# Fitting a nanobody to thioredoxin

The surface this nanobody covers is part helix and part loop, around the redox-active cysteine motif of a thioredoxin from Sphingomonadales. All structures here are computed models, and all binding outcomes are predictions rather than measurements.

Target sequence: MAAKITDITGMDFATATADGAAMVLLDLWSPTCAPCKALAPILEDLAADFAGEVQVYKADVSRDQALAERFAARSLPTLALCRGGVEIDRIVGLRSRAQLTLWLESHL

Starting nanobody: QLQLVESGGGLVQAGGSMRLSCAASGSIIGYEMGWHRQAPGKQRELVAAIGDGFIWYDDSVKGRFTISRDNTKNTVYLQMNSLKVEDTAVYYCARSEFSGPITIYWGQGTQVTVSS

Structure prediction before any mutation:
Amino acid sequence: MAAKITDITGMDFATATADGAAMVLLDLWSPTCAPCKALAPILEDLAADFAGEVQVYKADVSRDQALAERFAARSLPTLALCRGGVEIDRIVGLRSRAQLTLWLESHL
Amino acid sequence: QLQLVESGGGLVQAGGSMRLSCAASGSIIGYEMGWHRQAPGKQRELVAAIGDGFIWYDDSVKGRFTISRDNTKNTVYLQMNSLKVEDTAVYYCARSEFSGPITIYWGQGTQVTVSS
């Protein structure tokens, strides 16, 4: 069973995430970023583990300059955590599932 | 300024093996080193990468390809076993930094042709 992570590349962030959970995790990645690709299965697990509490989205910043600029995604991967449309925290770089689980729990 | 030089490509029959090498003119320590490939008419795709405590493979090559490096020689390798015709591509070595300005340095590429 695959966890659902919605791709919002090219979409307006507020519009694309309006119907989701109050807390949003945005994965800012690119196809040439190997740590981004390694993070993907971890994020699928987190999307399932935190269903109903955190909704996970992704965006390919090589194809979405506007979103990259909005989140100042100058390093990859960037995991931007938002509540009510406002970024409340972020992590840059690959992390373990355990590290990310504790991080998300600290914001619940 | 940084030079990446691939070698080891050529013609091989399906089922065969080939080892690619990528010699860097500077240090590879602290960087992500990767192999990408571009088949005719297709986009360049990441095949394998190695960093500090980190190795990644695309599903299409997992179990058949092995990436490794020798930091003292500033060299990265790709051992390709059980080669298939669909592995035919130009293979590019890359050194990447994704912290601060995103920077990717590319080699010139080496052709790998797998005949049936």

Numbering runs sequentially along each chain, without an antibody scheme. Each variant is made from, and compared with, the incumbent, the best design so far.

## 1. F54L and G100I

Would you expect F54L in CDR2 and G100I in CDR3 to help the binder engage the target?

Result: Yes, they should help greatly. The start has no reliable pose, whereas L54 now rests on target A34 and P35. I100 lies along the target's A73–L76 loop, with a backbone-to-backbone hydrogen bond to R74. Both mutations may contribute, and both carry forward.

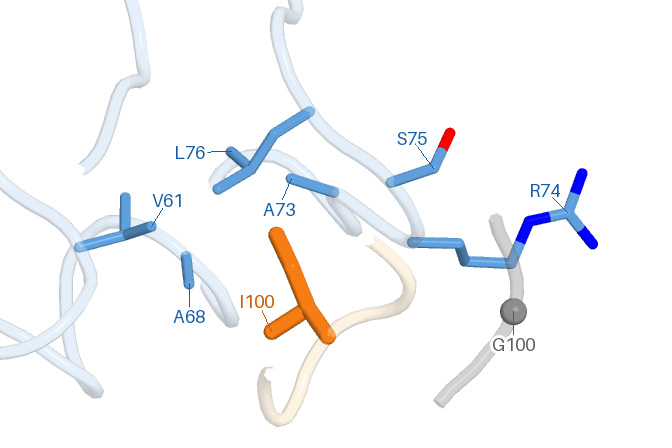
G100I beside target A73–L76, with the old binder overlaid on the new pose, the old side chain gray, the new orange and target residues blue. Dashes in these pictures mark polar contacts in a single prediction; only those that persist from model to model count as bonds in the text.

## 2. L54F

Does the L54F variant outperform the incumbent at binding?

Result: No, it is predicted to underperform. Phenylalanine keeps target A34 and P35 and adds A38 and L94, so touching more residues is no guarantee of improvement. Leucine may simply fit this helix better, and it stays.

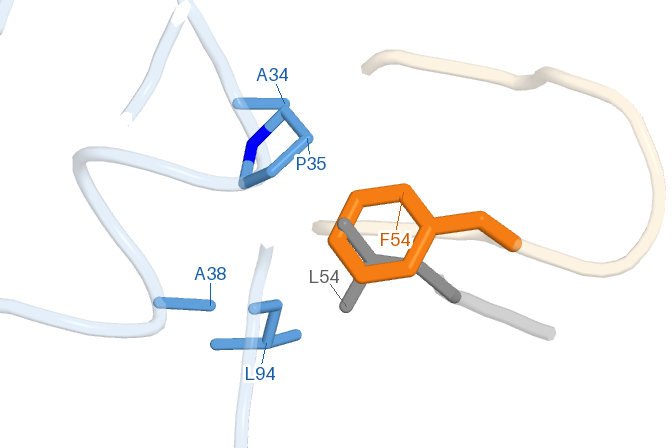
L54F beside target A34, P35, A38 and L94.

## 3. I100V and I104E

Are the CDR3 mutations I100V and I104E likely to hurt the interaction?

Result: No, it probably stays the same. Valine, one carbon smaller, preserves isoleucine's loop contacts. E104 replaces packing against target T32 with a hydrogen bond, plausibly an even trade because threonine offers both a methyl and a hydroxyl. Neither is kept.

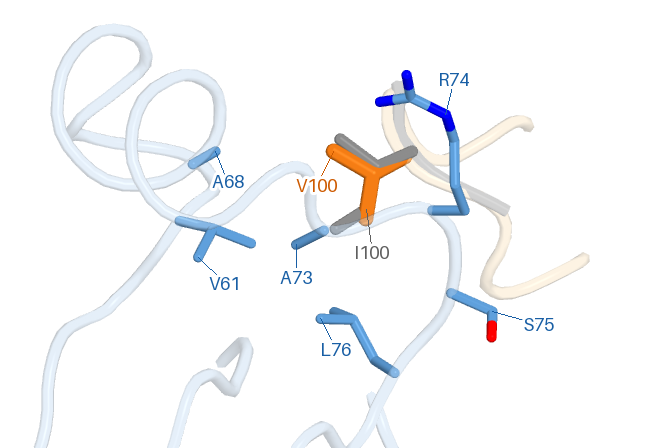
I100V beside target A73–L76.

## 4. L54Y and F98I

Does pairing L54Y with F98I in CDR3 help or hurt?

Result: It hurts predicted binding. Y54 retains target P35 but loses A34. I98 keeps the backbone bond to target L76 but stops packing against it, perhaps lacking the ring's reach. I100 trades target S75 for V61 and A68, and binder I102 meets target S62. Either mutation could be responsible.

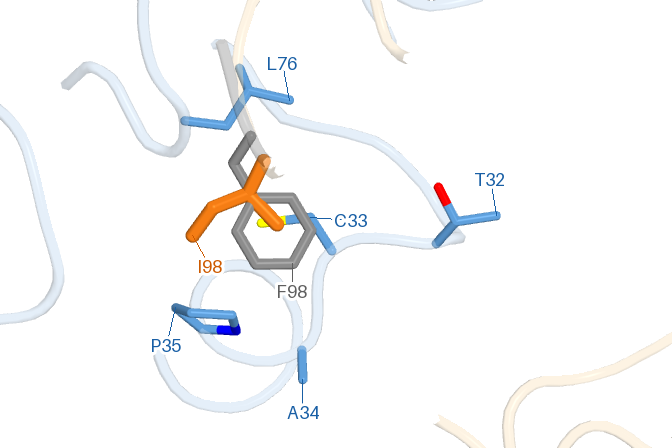
F98I beside target C33, P35 and L76.

## 5. L54I and I100G

If L54I and I100G were the only differences from the incumbent, would binding remain the same?

Result: No, it is predicted to fall sharply. I54 loses target A34. G100 gives up isoleucine's loop packing and bonds through its backbone to target S75 instead of R74. Binder F98 picks up target T32, apparently too little compensation.

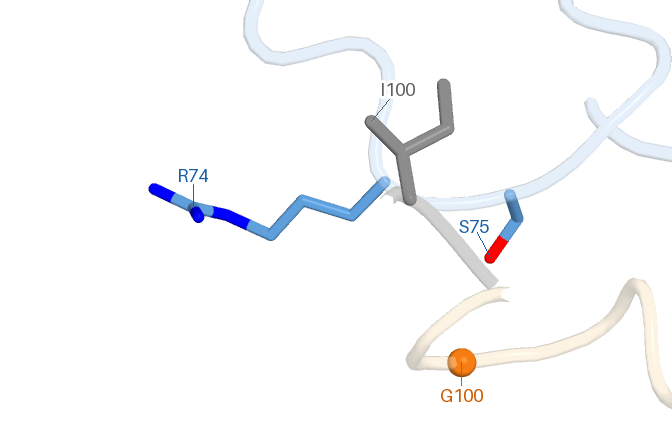
I100G near target R74 and S75, with the old binder overlaid on the new pose.

## 6. W56Y and I100G

Do W56Y in CDR2 and I100G leave binding better or worse?

Result: Worse, in the model. The smaller ring at 56 keeps target K37 but exchanges A38 for A34, and binder L46 loses target K37. G100 again swaps its loop contacts for a bond to target S75, while binder I102 reaches R74. The two effects cannot be separated.

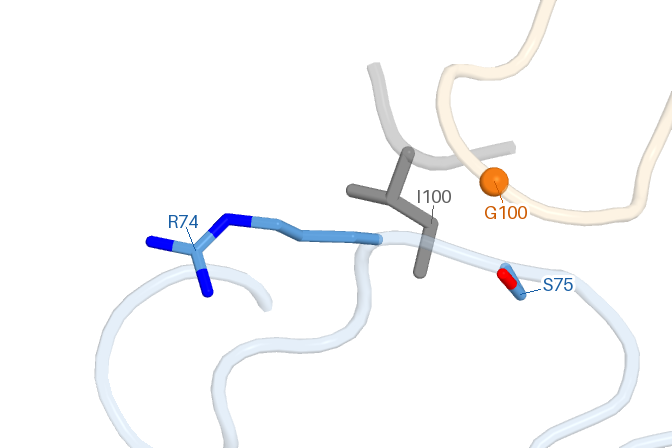
I100G beside target R74 and S75, with the old binder superimposed on the new pose.

## 7. I100Y

Would you expect I100Y to help engagement?

Result: No, it should hinder it. Tyrosine keeps the bond and packing with target R74 but loses A73, S75 and L76, suggesting that a broad ring follows this loop poorly. Binder S99 gains a hydrogen bond to target S75, and F98 touches target T32, yet the incumbent stands.

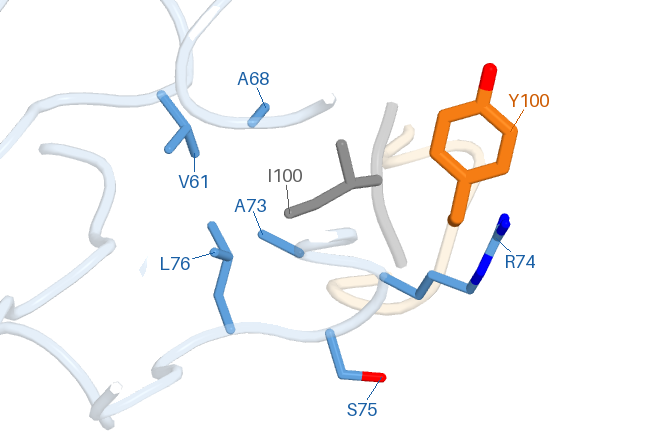
I100Y beside target A73–L76.

## 8. S99T

Does the S99T variant, altered in CDR3, outperform the incumbent?

Result: No, they are predicted to perform alike. Both side chains only graze target R74 and S75, so the added methyl probably has little to do. Binder I100 gains target V61 without evident benefit, and serine stays.

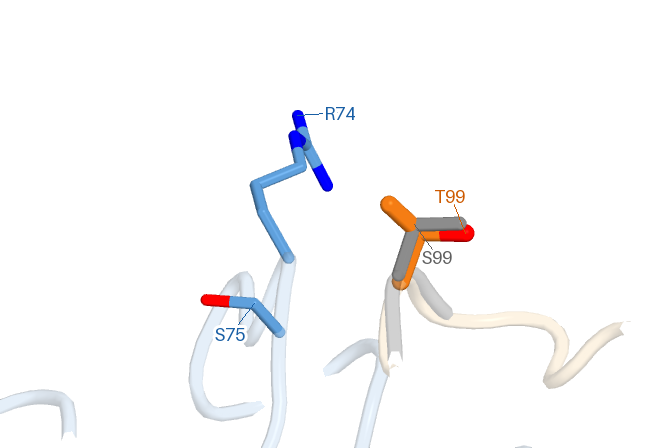
S99T near target R74 and S75.

## 9. L54W

Is L54W likely to hurt the interaction?

Result: Yes, it likely does. Tryptophan touches target A34 and P35 just as leucine does, and binder I100 gains target V61. The contacts do not explain the decline, though it echoes phenylalanine's.

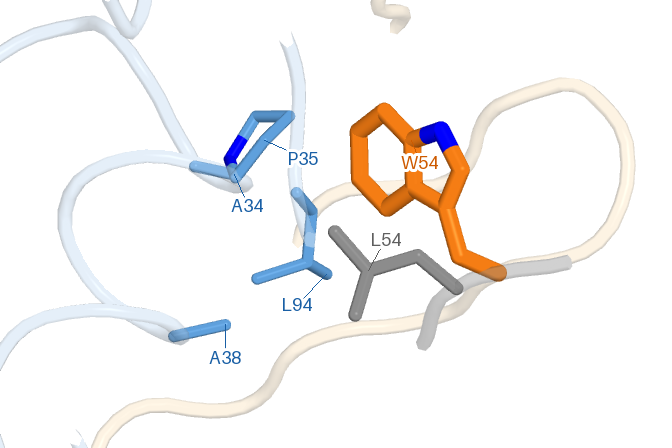
L54W beside target A34, P35, A38 and L94.

## 10. I104P

Does I104P help or hurt?

Result: It hurts predicted binding badly. I104 packs against target T32, but with proline no dependable pose emerges. Since glutamate is tolerated in variant 3, the likelier problem is proline's constrained backbone and missing amide hydrogen, which could distort CDR3.

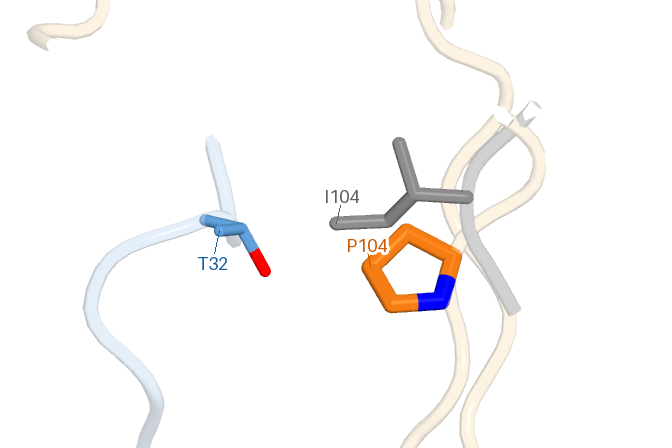
I104P near target T32.

## 11. E32Y

If E32Y in CDR1 were the only change, would binding remain the same?

Result: No, it is predicted to increase. Glutamate touches target A34 and hydrogen-bonds to its backbone. Tyrosine instead lies against target P35, and binder F98 gains target T32. Aromatic rings often stack well on proline, which may outweigh the lost bond. Y32 joins the incumbent.

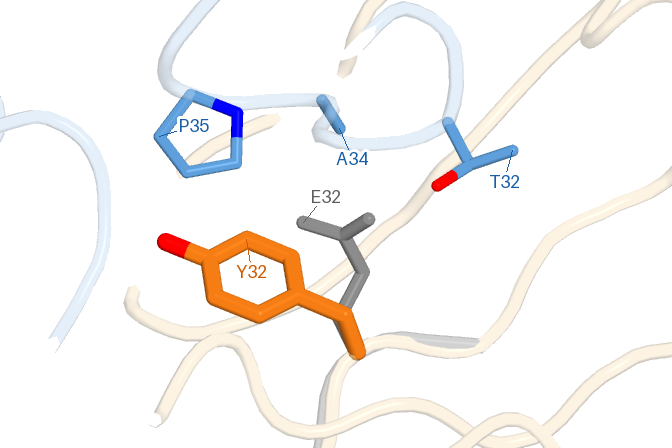
E32Y beside target T32, A34 and P35.

## 12. I100W and I104S

Do I100W and I104S leave binding better or worse?

Result: Worse, by prediction. Like tyrosine before it, W100 holds only R74 of the target loop. The short S104 no longer steadily touches target T32, and binder L46 loses target K37. Lost packing at either mutated position could explain this.

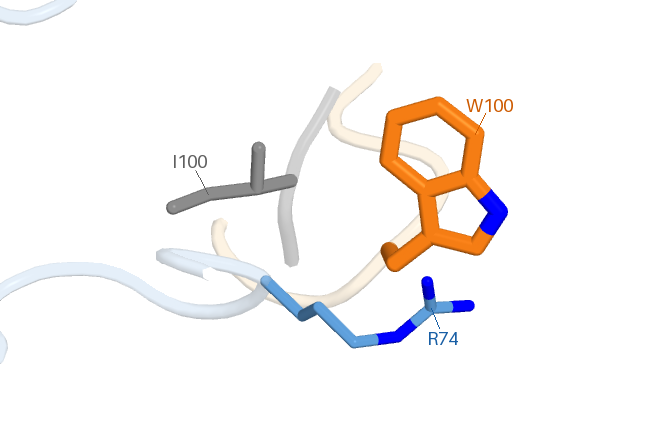
I100W near target R74, with the old binder overlaid on the new pose.

## 13. G53E and L54F

Would you expect the CDR2 pair G53E and L54F to help engagement?

Result: No, it should hinder it severely. Position 53 makes no lasting target contact before or after. The incumbent's L54 now touches target A34, P35 and A38, and phenylalanine adds L94. These contacts alone do not explain the drop.

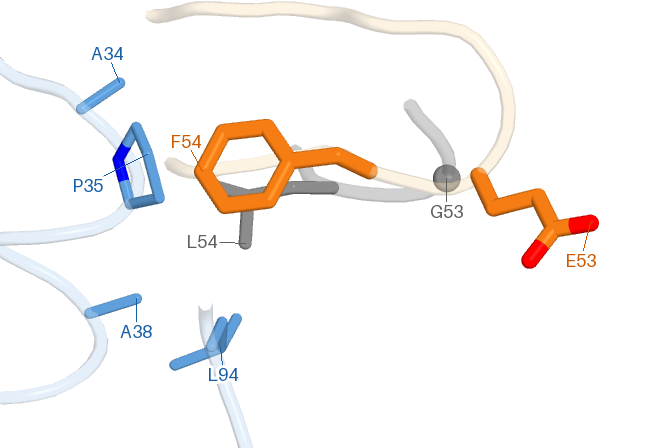
L54F and G53E with target A34, P35, A38 and L94.

## 14. L54F alongside Y32

Does L54F alone outperform the present incumbent?

Result: No, it is predicted to underperform by a wide margin. The ring again adds target L94 to leucine's contacts, perhaps at the price of a poorer fit. This mutation is enough for a large loss without G53E.

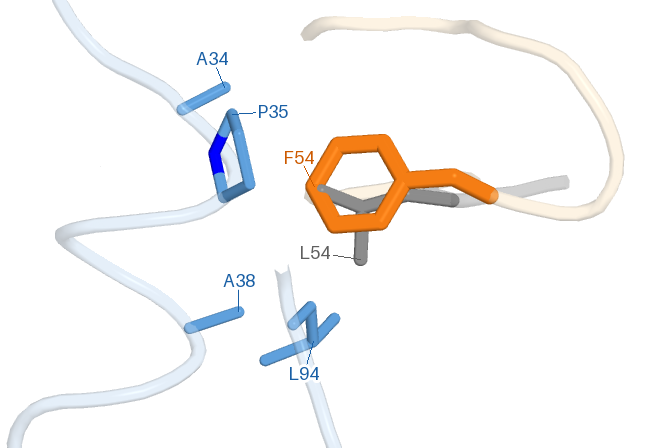
L54F near target A34, P35, A38 and L94.

## 15. L54I and W56Y

Are L54I and W56Y likely to hurt the interaction?

Result: Yes, they likely hurt it greatly. I54 keeps target P35 and gains L94 but loses A34 and A38, while Y56 holds only target K37. Neither now reaches target A38, suggesting that CDR2 covers the helix less well.

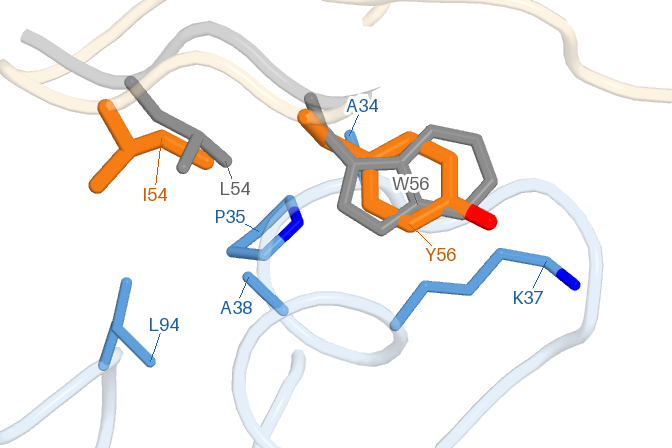
L54I and W56Y beside target A34, P35, K37, A38 and L94.

## 16. Y32L

Does Y32L help or hurt?

Result: It hurts predicted binding severely. Tyrosine rests on target P35, whereas the leucine variant cannot be placed with confidence. Hydrophobicity alone seems insufficient here, and the ring's reach or flat face may matter.

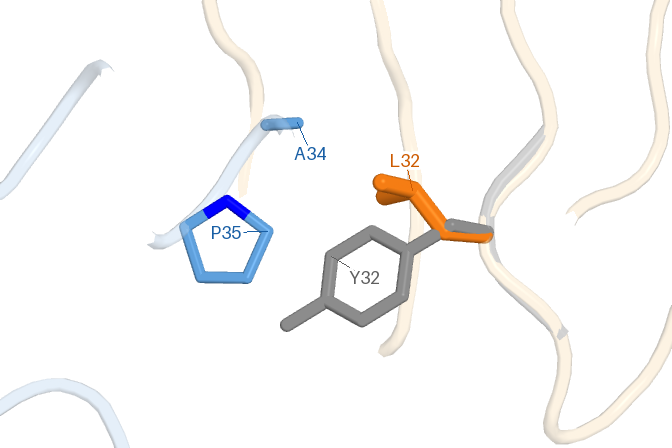
Y32L near target A34 and P35, with the variant overlaid on the earlier pose.

## 17. Y32W and L54F

With Y32W and L54F as the only differences, would binding remain the same?

Result: No, it is expected to decrease. W32 spreads from target P35 to A34 and L94, while F54 leaves the helix for target L94, R95 and S96. Binder F98 gains target A34, but binder H36, F98 and I104 all lose target T32. The loss is milder than with L54F alone, so tryptophan may partly compensate.

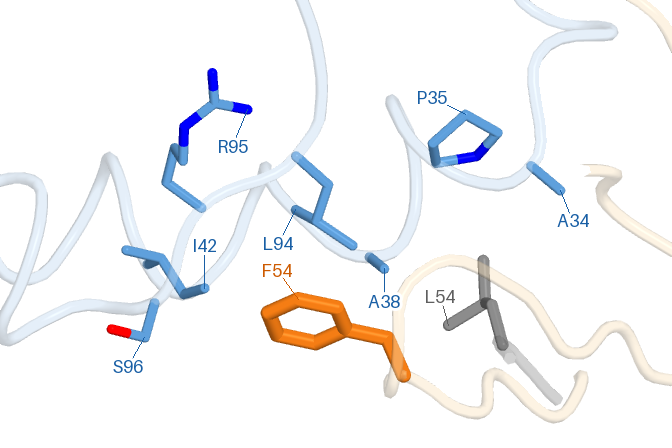
L54F with target A34, P35, A38 and L94–S96.

## 18. F98Y and I104W

Do F98Y and I104W leave binding better or worse?

Result: Far worse in the model, with no credible pose. In the incumbent, both positions touch target T32, and F98 also meets target C33, P35 and L76. A buried hydroxyl or an oversized indole might disrupt this cluster, but neither is tested alone.

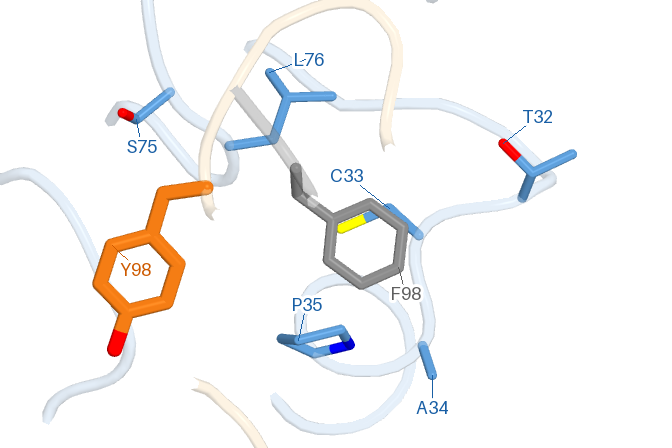
F98Y with target T32–P35, S75 and L76.

## 19. E97N and I100G

Would you expect the CDR3 pair E97N and I100G to help engagement?

Result: Yes, it should help, and both are kept. Position 97 has no steady target contact either way. G100 trades isoleucine's contacts for a backbone bond to target S75, while binder I102 gains target R74 and S75, and W106 gains target T32. Binder L46 loses target K37, and L54 loses P35.

Glycine appears in two earlier losing variants, so context seems to matter. Removing the charge at 97 may let CDR3 settle with I102 taking over the loop, but neither mutation is isolated.

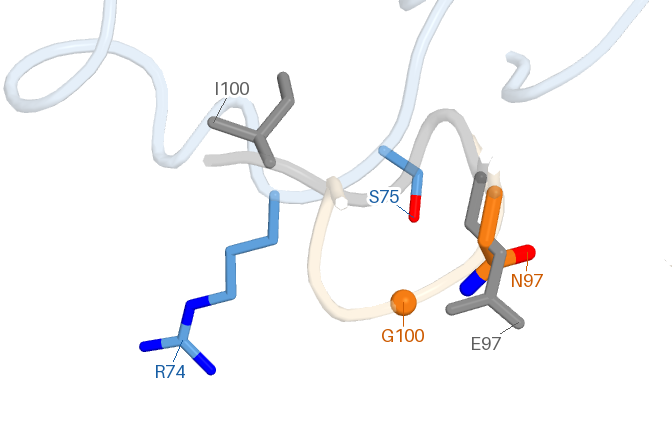
I100G and E97N with target R74 and S75, with the old binder overlaid on the new pose.

## What this target wants

The best design is variant 19: QLQLVESGGGLVQAGGSMRLSCAASGSIIGYYMGWHRQAPGKQRELVAAIGDGLIWYDDSVKGRFTISRDNTKNTVYLQMNSLKVEDTAVYYCARSNFSGPITIYWGQGTQVTVSS

It differs from the start by E32Y, F54L and E97N, with position 100 back at glycine. Its predicted binding is far better, and its interface is modelled with confidence.

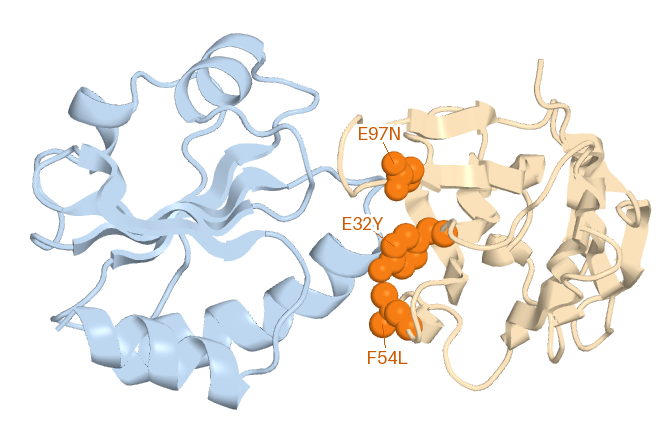
The final complex, with the target pale blue, the binder pale orange and the side chains changed by E32Y, F54L and E97N as orange spheres.

On the target helix, the predictions favor a tyrosine at binder position 32 against A34 and P35, and a leucine at 54 against A34 and A38. Binder W56 covers target K37 and A38, though its replacement is tested only in pairs.

Between helix and loops, they favor keeping binder F98, which touches target T32, C33, P35 and L76 and pairs with the backbone of L76. Binder H36, I104 and W106 also gather around target T32, where a hydrogen-bonding glutamate at 104 appears acceptable. Along target R74–L76, they favor a backbone hydrogen bond plus aliphatic packing, supplied by isoleucine or valine at 100, or by G100 and I102 in the design carrying N97.

The predictions argue against aromatic residues at 54 or 100, leucine at 32 and proline at 104. Isoleucine at 54, isoleucine or tyrosine at 98, and serine or tryptophan at 104 are also suspect, on the weaker evidence of paired mutations.